User: What is the target, and where does the binder sit?

Model: The target is bL17, a protein of the large ribosomal subunit, here from the Patescibacteria group. A nanobody is modelled against a site made of helices, neighbouring strands and the target's C-terminal end.

User: Here are the sequences, each numbered sequentially along its chain, with no antibody numbering scheme.

Target: MRHRKKKIVLDRKKAPRVALLKNLACQLILYEKIKTTAGKARVLRPLVEKLISRGKIGTLASRRLVASRLPIKSAVKKVFEVLGPRYKERPGGYLRIIKLNPRQGDGAKMALIEFV

Starting nanobody: EVQLVESGGGLVQPGGSLRLSCAASGVTFDDFISGWFRQAPGKGREFVATHLDVLGISRTNYADSVKGRFTISRDNAGNSVYLQMNSLRAEDTAVYYCLFLFLDPNRPGNVKFYWGQGTQVTVSS

Structure prediction before any mutation:
Amino acid sequence: MRHRKKKIVLDRKKAPRVALLKNLACQLILYEKIKTTAGKARVLRPLVEKLISRGKIGTLASRRLVASRLPIKSAVKKVFEVLGPRYKERPGGYLRIIKLNPRQGDGAKMALIEFV
Amino acid sequence: EVQLVESGGGLVQPGGSLRLSCAASGVTFDDFISGWFRQAPGKGREFVATHLDVLGISRTNYADSVKGRFTISRDNAGNSVYLQMNSLRAEDTAVYYCLFLFLDPNRPGNVKFYWGQGTQVTVSS
């Protein structure tokens, strides 16, 4: 009855969108460069930059926080063992966004997001 | 199975040079990140350099403290990484660790991390 409608509509639509961003964050962290829409890149940059800043700290609390945001364990590991140390002396701005030509078909504004 | 062999460390005078090597065996992935980190006495592990070879892209990154003095490179066969260290200074004294991070392009998220056991570099008069 009530919970069947709520479960089908709200959880499924919200969960796929949240999972997409979390998966994109993992891909960006693991491969250090991804192509996506400009809108997604703008949302992704501050999210991932906050995670890298946590990776510079390296406490148990910071590791638990990053692990709660990233569904892939190897991405969490890379944040603390590679990326945090790499950017330790950089105060911020670990990612850049480069405009690409609009996607053919729907004209979506595309961007490349990558670590500096 | 997977073996990392580090070499090239030692004692050198300030202004001198060393070349570190790290070879990975027992791994068949084509996409990888390799690099060098270091740990001085009483300090945490510090980034030195990485060489990224992922999805047809090659890129190097250096810590600001080593830019212009250190050069990371790899052989064309793929599984060895080198760190040429020139104009060495006392603050470069540390244990240097190589890193290999192998990525499977057919299974995103299947990542294998391998750290070397470390090689000592000492820069002293």

How are mutations judged?

Model: Each design is compared with the parent sequence, meaning the best one so far. All structures and effects here are computed predictions, untested by experiment.

User: What does F113L do in the nanobody's CDR3?

Model: It is predicted to weaken binding. Phenylalanine lies against target S74, K77 and K78, whereas the leucine design cannot be placed reliably. A flat ring may cover the hydrocarbon stems of those lysines better than a branched chain does.

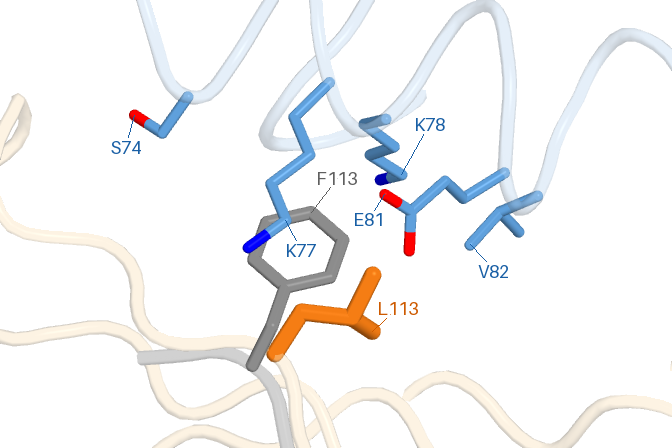
Nanobody F113L near target S74, K77 and K78, with the old side chain gray, the new one orange and target residues blue. Each close-up shows one of several predicted models, with close polar atoms joined by dashes; the discussion ignores those that don't recur across predictions.

User: What about T50E+R59Y+G109W, spanning CDR2 and CDR3?

Model: This is predicted to be very damaging, and no dependable pose emerges. In the parent, T50 grazes target R86, R59 forms a salt bridge with target E114, and the G109 backbone hydrogen-bonds to target S74. Tyrosine cannot keep that charge pair, but the mutations' effects cannot be separated.

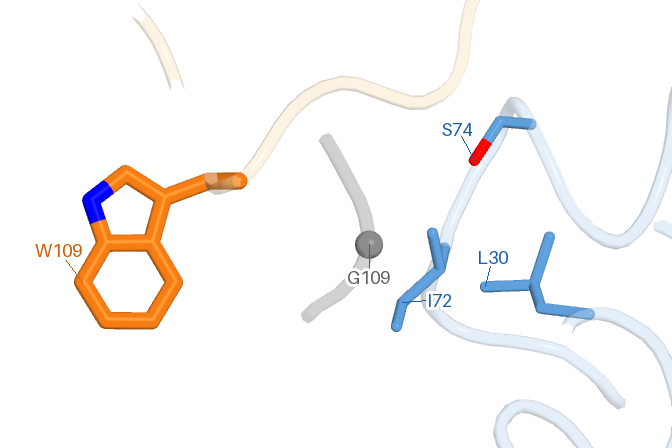
G109W overlaid on the parent pose, beside target L30, I72 and S74.

User: And L52Y+R59H+F113E?

Model: Binding is predicted to weaken greatly, with the nanobody's position left uncertain. Its L52 normally touches target E32. The design also replaces the arginine that pairs with target E114 and the ring lying along target K77 and K78, so several causes are plausible.

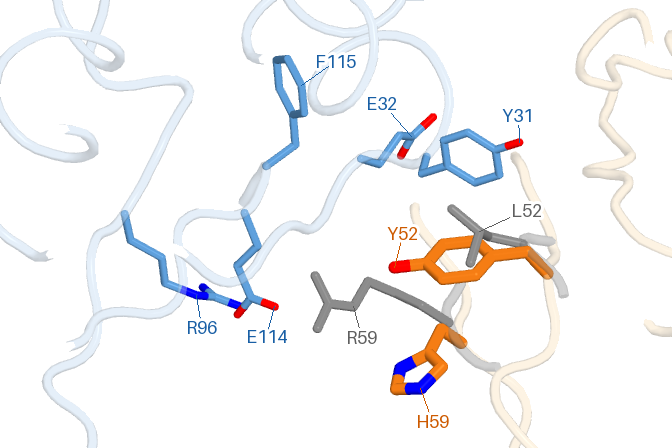
L52Y and R59H overlaid on the parent pose, near target E32, R96 and E114.

User: How does I57F fare in CDR2?

Model: It is predicted to strengthen binding and becomes the parent sequence. Both side chains rest against target K33, but the ring may offer the lysine a broader surface. Nanobody L103 also gains contact with target L30.

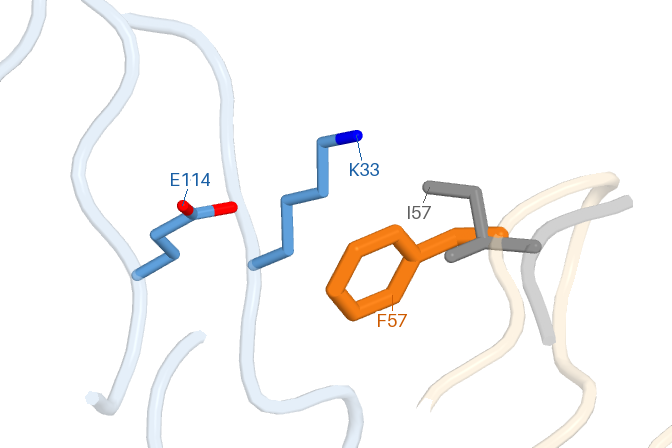
I57F beside target K33 and E114.

User: What happens with L52R+D104R+P108A?

Model: The combination is predicted to be advantageous, and all three mutations carry forward. Where leucine simply touched target E32, R52 makes a salt bridge with it and hydrogen-bonds to the backbone of target F115 and V116, despite the nearby positive charge of target R86. Nanobody R59 gives up its own bond to F115.

In CDR3, position 104 goes from brushing target Y31 to bonding with it through the backbone, while A108 makes only light contacts, as proline did. R52 offers an appealing explanation, but this design does not isolate it.

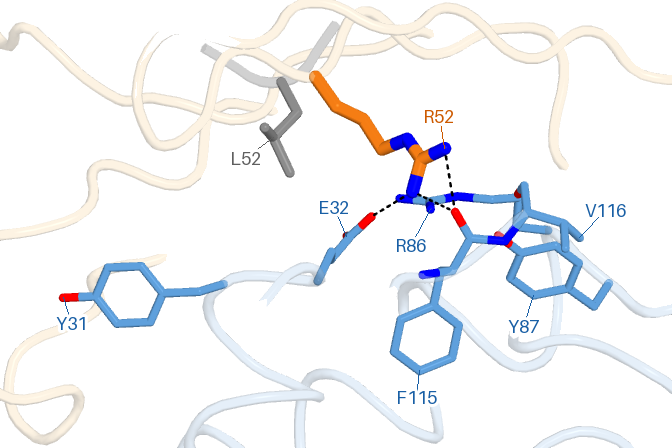
L52R among target E32, R86, F115 and V116.

User: What does F113H do to this parent?

Model: It is predicted to weaken binding sharply. Histidine keeps target K77 and touches E81, but leaves S74 and K78, and nanobody R104 loses its bond to target Y31. A smaller, more polar ring seems a poor substitute for phenylalanine.

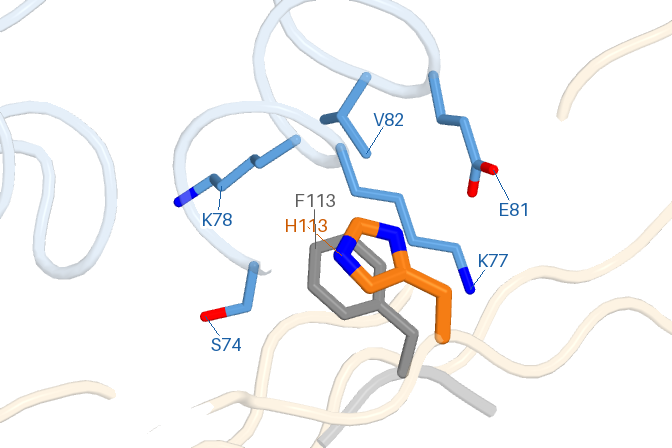
F113H near target K77, K78 and E81.

User: And I33S, in CDR1?

Model: The mutation is predicted to be tolerated, with essentially no change, so the parent stays. Isoleucine touches target E32, while serine has no lasting target contact. That contact apparently contributes little.

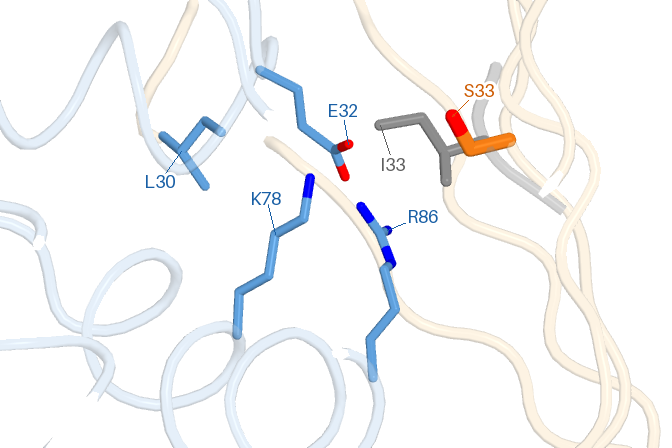
I33S with target L30, E32, K78 and R86.

User: How about R52W in CDR2?

Model: It is predicted to be highly damaging. Tryptophan lies against target Y31, E32 and K33 and hydrogen-bonds to the Y31 backbone, but the E32 salt bridge and this position's bonds to target F115 and V116 disappear. Nanobody R59 regains its bond to F115, evidently without compensating. Arginine's charge and hydrogen-bond donors appear to matter more than added bulk.

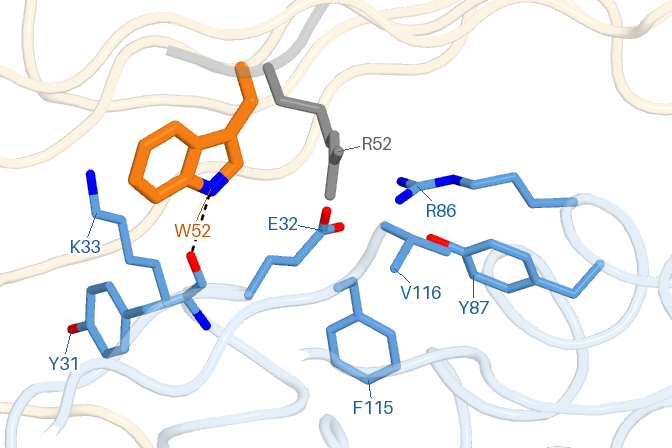
R52W among target Y31, E32, K33, F115 and V116.

User: What does I33R do?

Model: A large weakening of binding is predicted, and the pose becomes unreliable. Since serine is tolerated, losing isoleucine's contact with target E32 is an unlikely cause. Arginine could in principle pair with that glutamate, but it may be too long here, or too close to nanobody R52 and target K78 and R86.

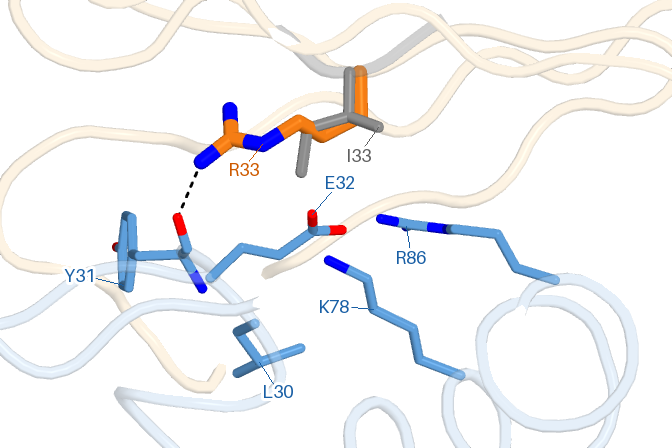
I33R near target E32, K78 and R86.

User: And L99R, in CDR3?

Model: This is predicted to be severely damaging, leaving no well-defined complex. Leucine only skims target V82, so lost contact explains little. The difficulty may lie in fitting a long, charged side chain beside a nonpolar one.

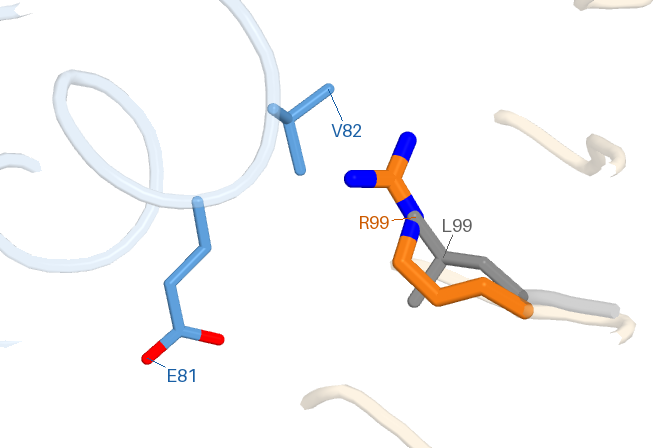
L99R overlaid on the parent pose, by target E81 and V82.

User: What is the effect of L103G?

Model: It is predicted to weaken binding greatly. This CDR3 leucine sits against target Y31, and with glycine the nanobody has no trustworthy placement. Removing the side chain probably uncovers the tyrosine and may also loosen the loop.

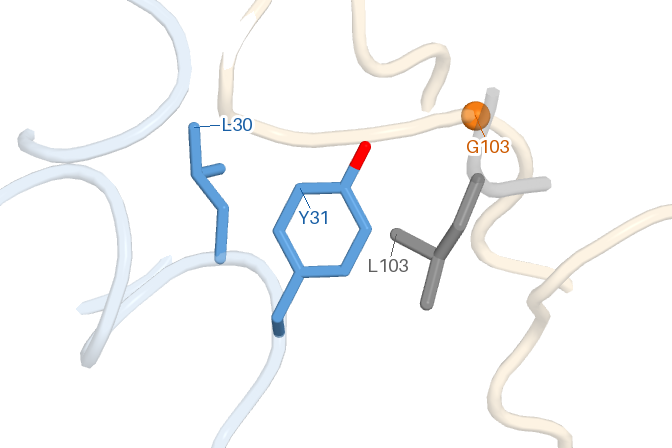
L103G overlaid on the parent pose, by target L30 and Y31.

User: And F113G?

Model: That is predicted to be very damaging too, with no settled pose. Glycine has no side chain to lay against target S74, K77 and K78. Together with the leucine and histidine designs, this suggests a need for a large, nonpolar ring.

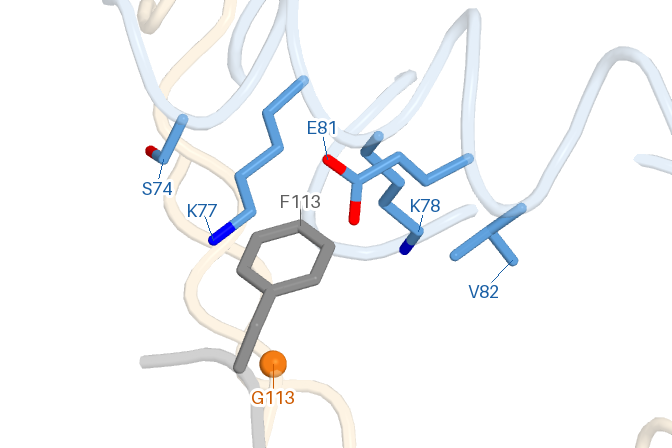
F113G overlaid on the parent pose, near target S74, K77 and K78.

User: What about R104L+N106T+F113I, all in CDR3?

Model: Binding is predicted to weaken substantially, and the arrangement of the complex is unclear. In the parent, the R104 backbone bonds to target Y31, and N106 lightly touches the same tyrosine. Losing the F113 ring from the target's lysines could be enough, judging by the single mutations, but the other changes may contribute.

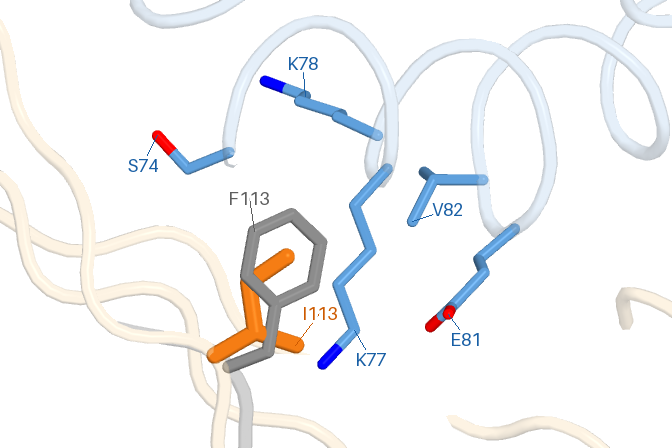
F113I near target S74, K77 and K78.

User: How does F57M compare?

Model: It is predicted to be tolerated, about level with the parent, which keeps phenylalanine. Methionine still lies against target K33, so aromaticity seems unnecessary here. Both residues may reach along the lysine better than the original isoleucine, which branches close to the backbone.

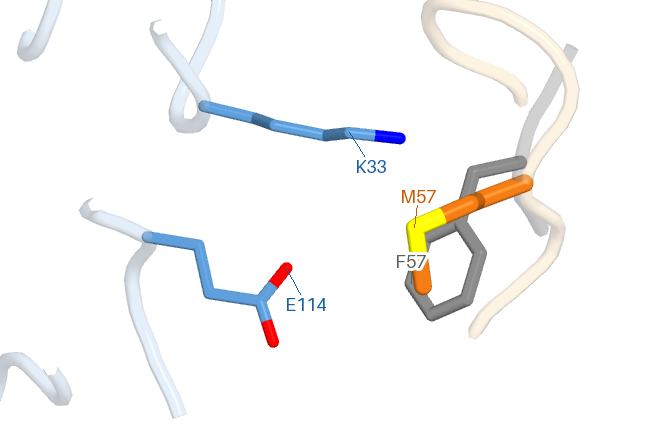
F57M beside target K33 and E114.

User: What does G109L do in CDR3?

Model: It is predicted to strengthen binding and joins the parent sequence. Glycine only grazes target S74 at this stage, while leucine nestles against target N23, C26, Q27 and I72. It probably buries surface that was left uncovered. Elsewhere, nanobody V54 and L55 gain contact with target K33, and nanobody F113 loses target S74.

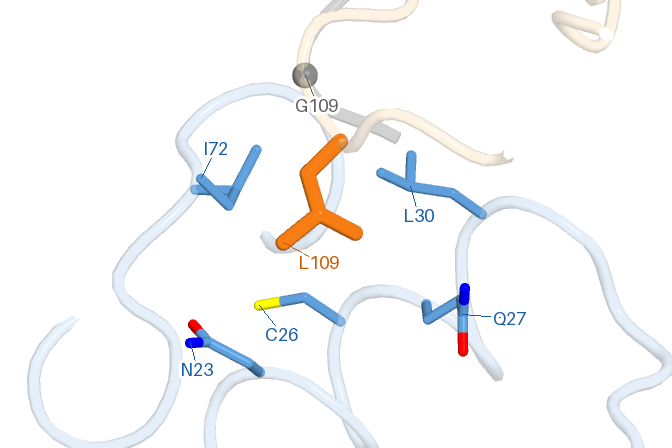
G109L among target N23, C26, Q27 and I72.

User: And A108P, which restores the starting residue?

Model: It is predicted to weaken binding. Proline keeps alanine's current backbone hydrogen bond to target Y31 and adds contact with that residue. However, nanobody R107 stops resting against Y31, and nanobody V54 and L55 leave target K33. The rigid proline may shift how the loops sit.

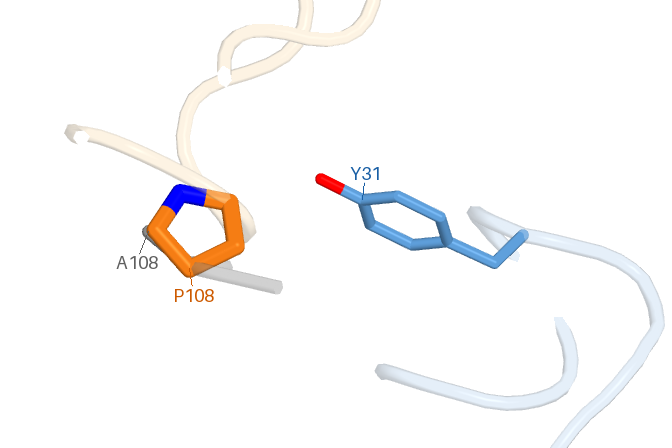
A108P beside target Y31.

User: What about D31I in CDR1?

Model: It is predicted to be damaging, although neither residue makes steady contact with the target. The effect looks indirect: some contacts form elsewhere, but nanobody R59 loses its salt bridge to target E114, and nanobody R52 its bond to target V116. The contacts do not show why this happens.

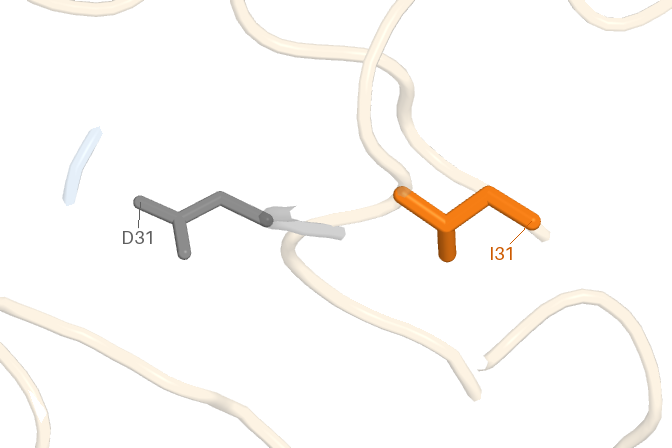
D31I, with the parent overlaid on the new pose and no target residue close enough to draw.

User: And R52N+R59L+L109F?

Model: The set is predicted to weaken binding greatly. Nanobody N52 hydrogen-bonds to the backbone of target Y31 and L59 makes only faint contacts, so the salt bridges to target E32 and E114 both vanish. Nanobody F109 still covers target C26, Q27 and I72, trading N23 for L30 and a backbone bond to S74. The lost charge pairs are the likelier cause, though phenylalanine is not assessed alone.

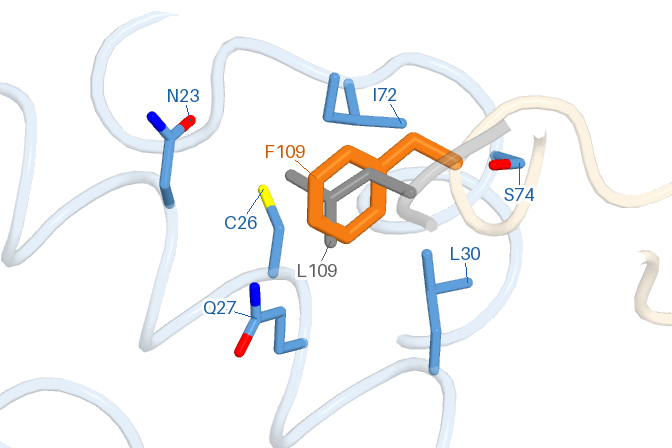
L109F among target C26, Q27, L30 and I72.

User: Which design comes out best overall?

Model: It is I57F+L52R+D104R+P108A+G109L, predicted to bind far more strongly than the start, with a confidently modelled interface.

Its sequence is: EVQLVESGGGLVQPGGSLRLSCAASGVTFDDFISGWFRQAPGKGREFVATHRDVLGFSRTNYADSVKGRFTISRDNAGNSVYLQMNSLRAEDTAVYYCLFLFLRPNRALNVKFYWGQGTQVTVSS

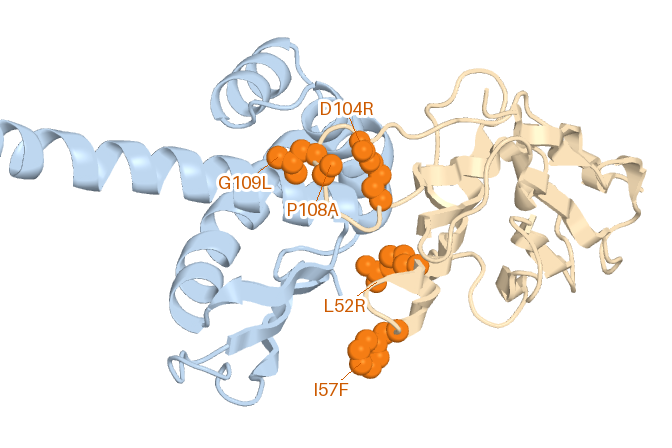
The final complex, with the target pale blue, the nanobody pale orange and the mutated side chains as orange spheres.

User: So what does this target want from a binder?

Model: The predictions favor nonpolar cover from CDR3: phenylalanine at 113 along target K77 and K78, leucine at 103 against target Y31, and leucine at 109 against target N23, C26, Q27 and I72. Alanine is preferred to proline at 108 in that loop.

In CDR2, they favor arginine at 52 to pair with target E32 and bond to the target's C-terminal backbone. Keeping nanobody R59 opposite target E114 also looks sensible, though it changes only in combinations. Phenylalanine or methionine suits position 57, even though its contact with target K33 is not evident in the final complex. Framework F37 and F47 cover the target around P85, and framework W115 bonds to target E81, but none of these is varied.

The changes to avoid in the nanobody are arginine at 33 or 99, tryptophan at 52, glycine at 103 and smaller replacements for F113. Its D31 is also best kept, since the predictions favor it over isoleucine even without a steady target contact.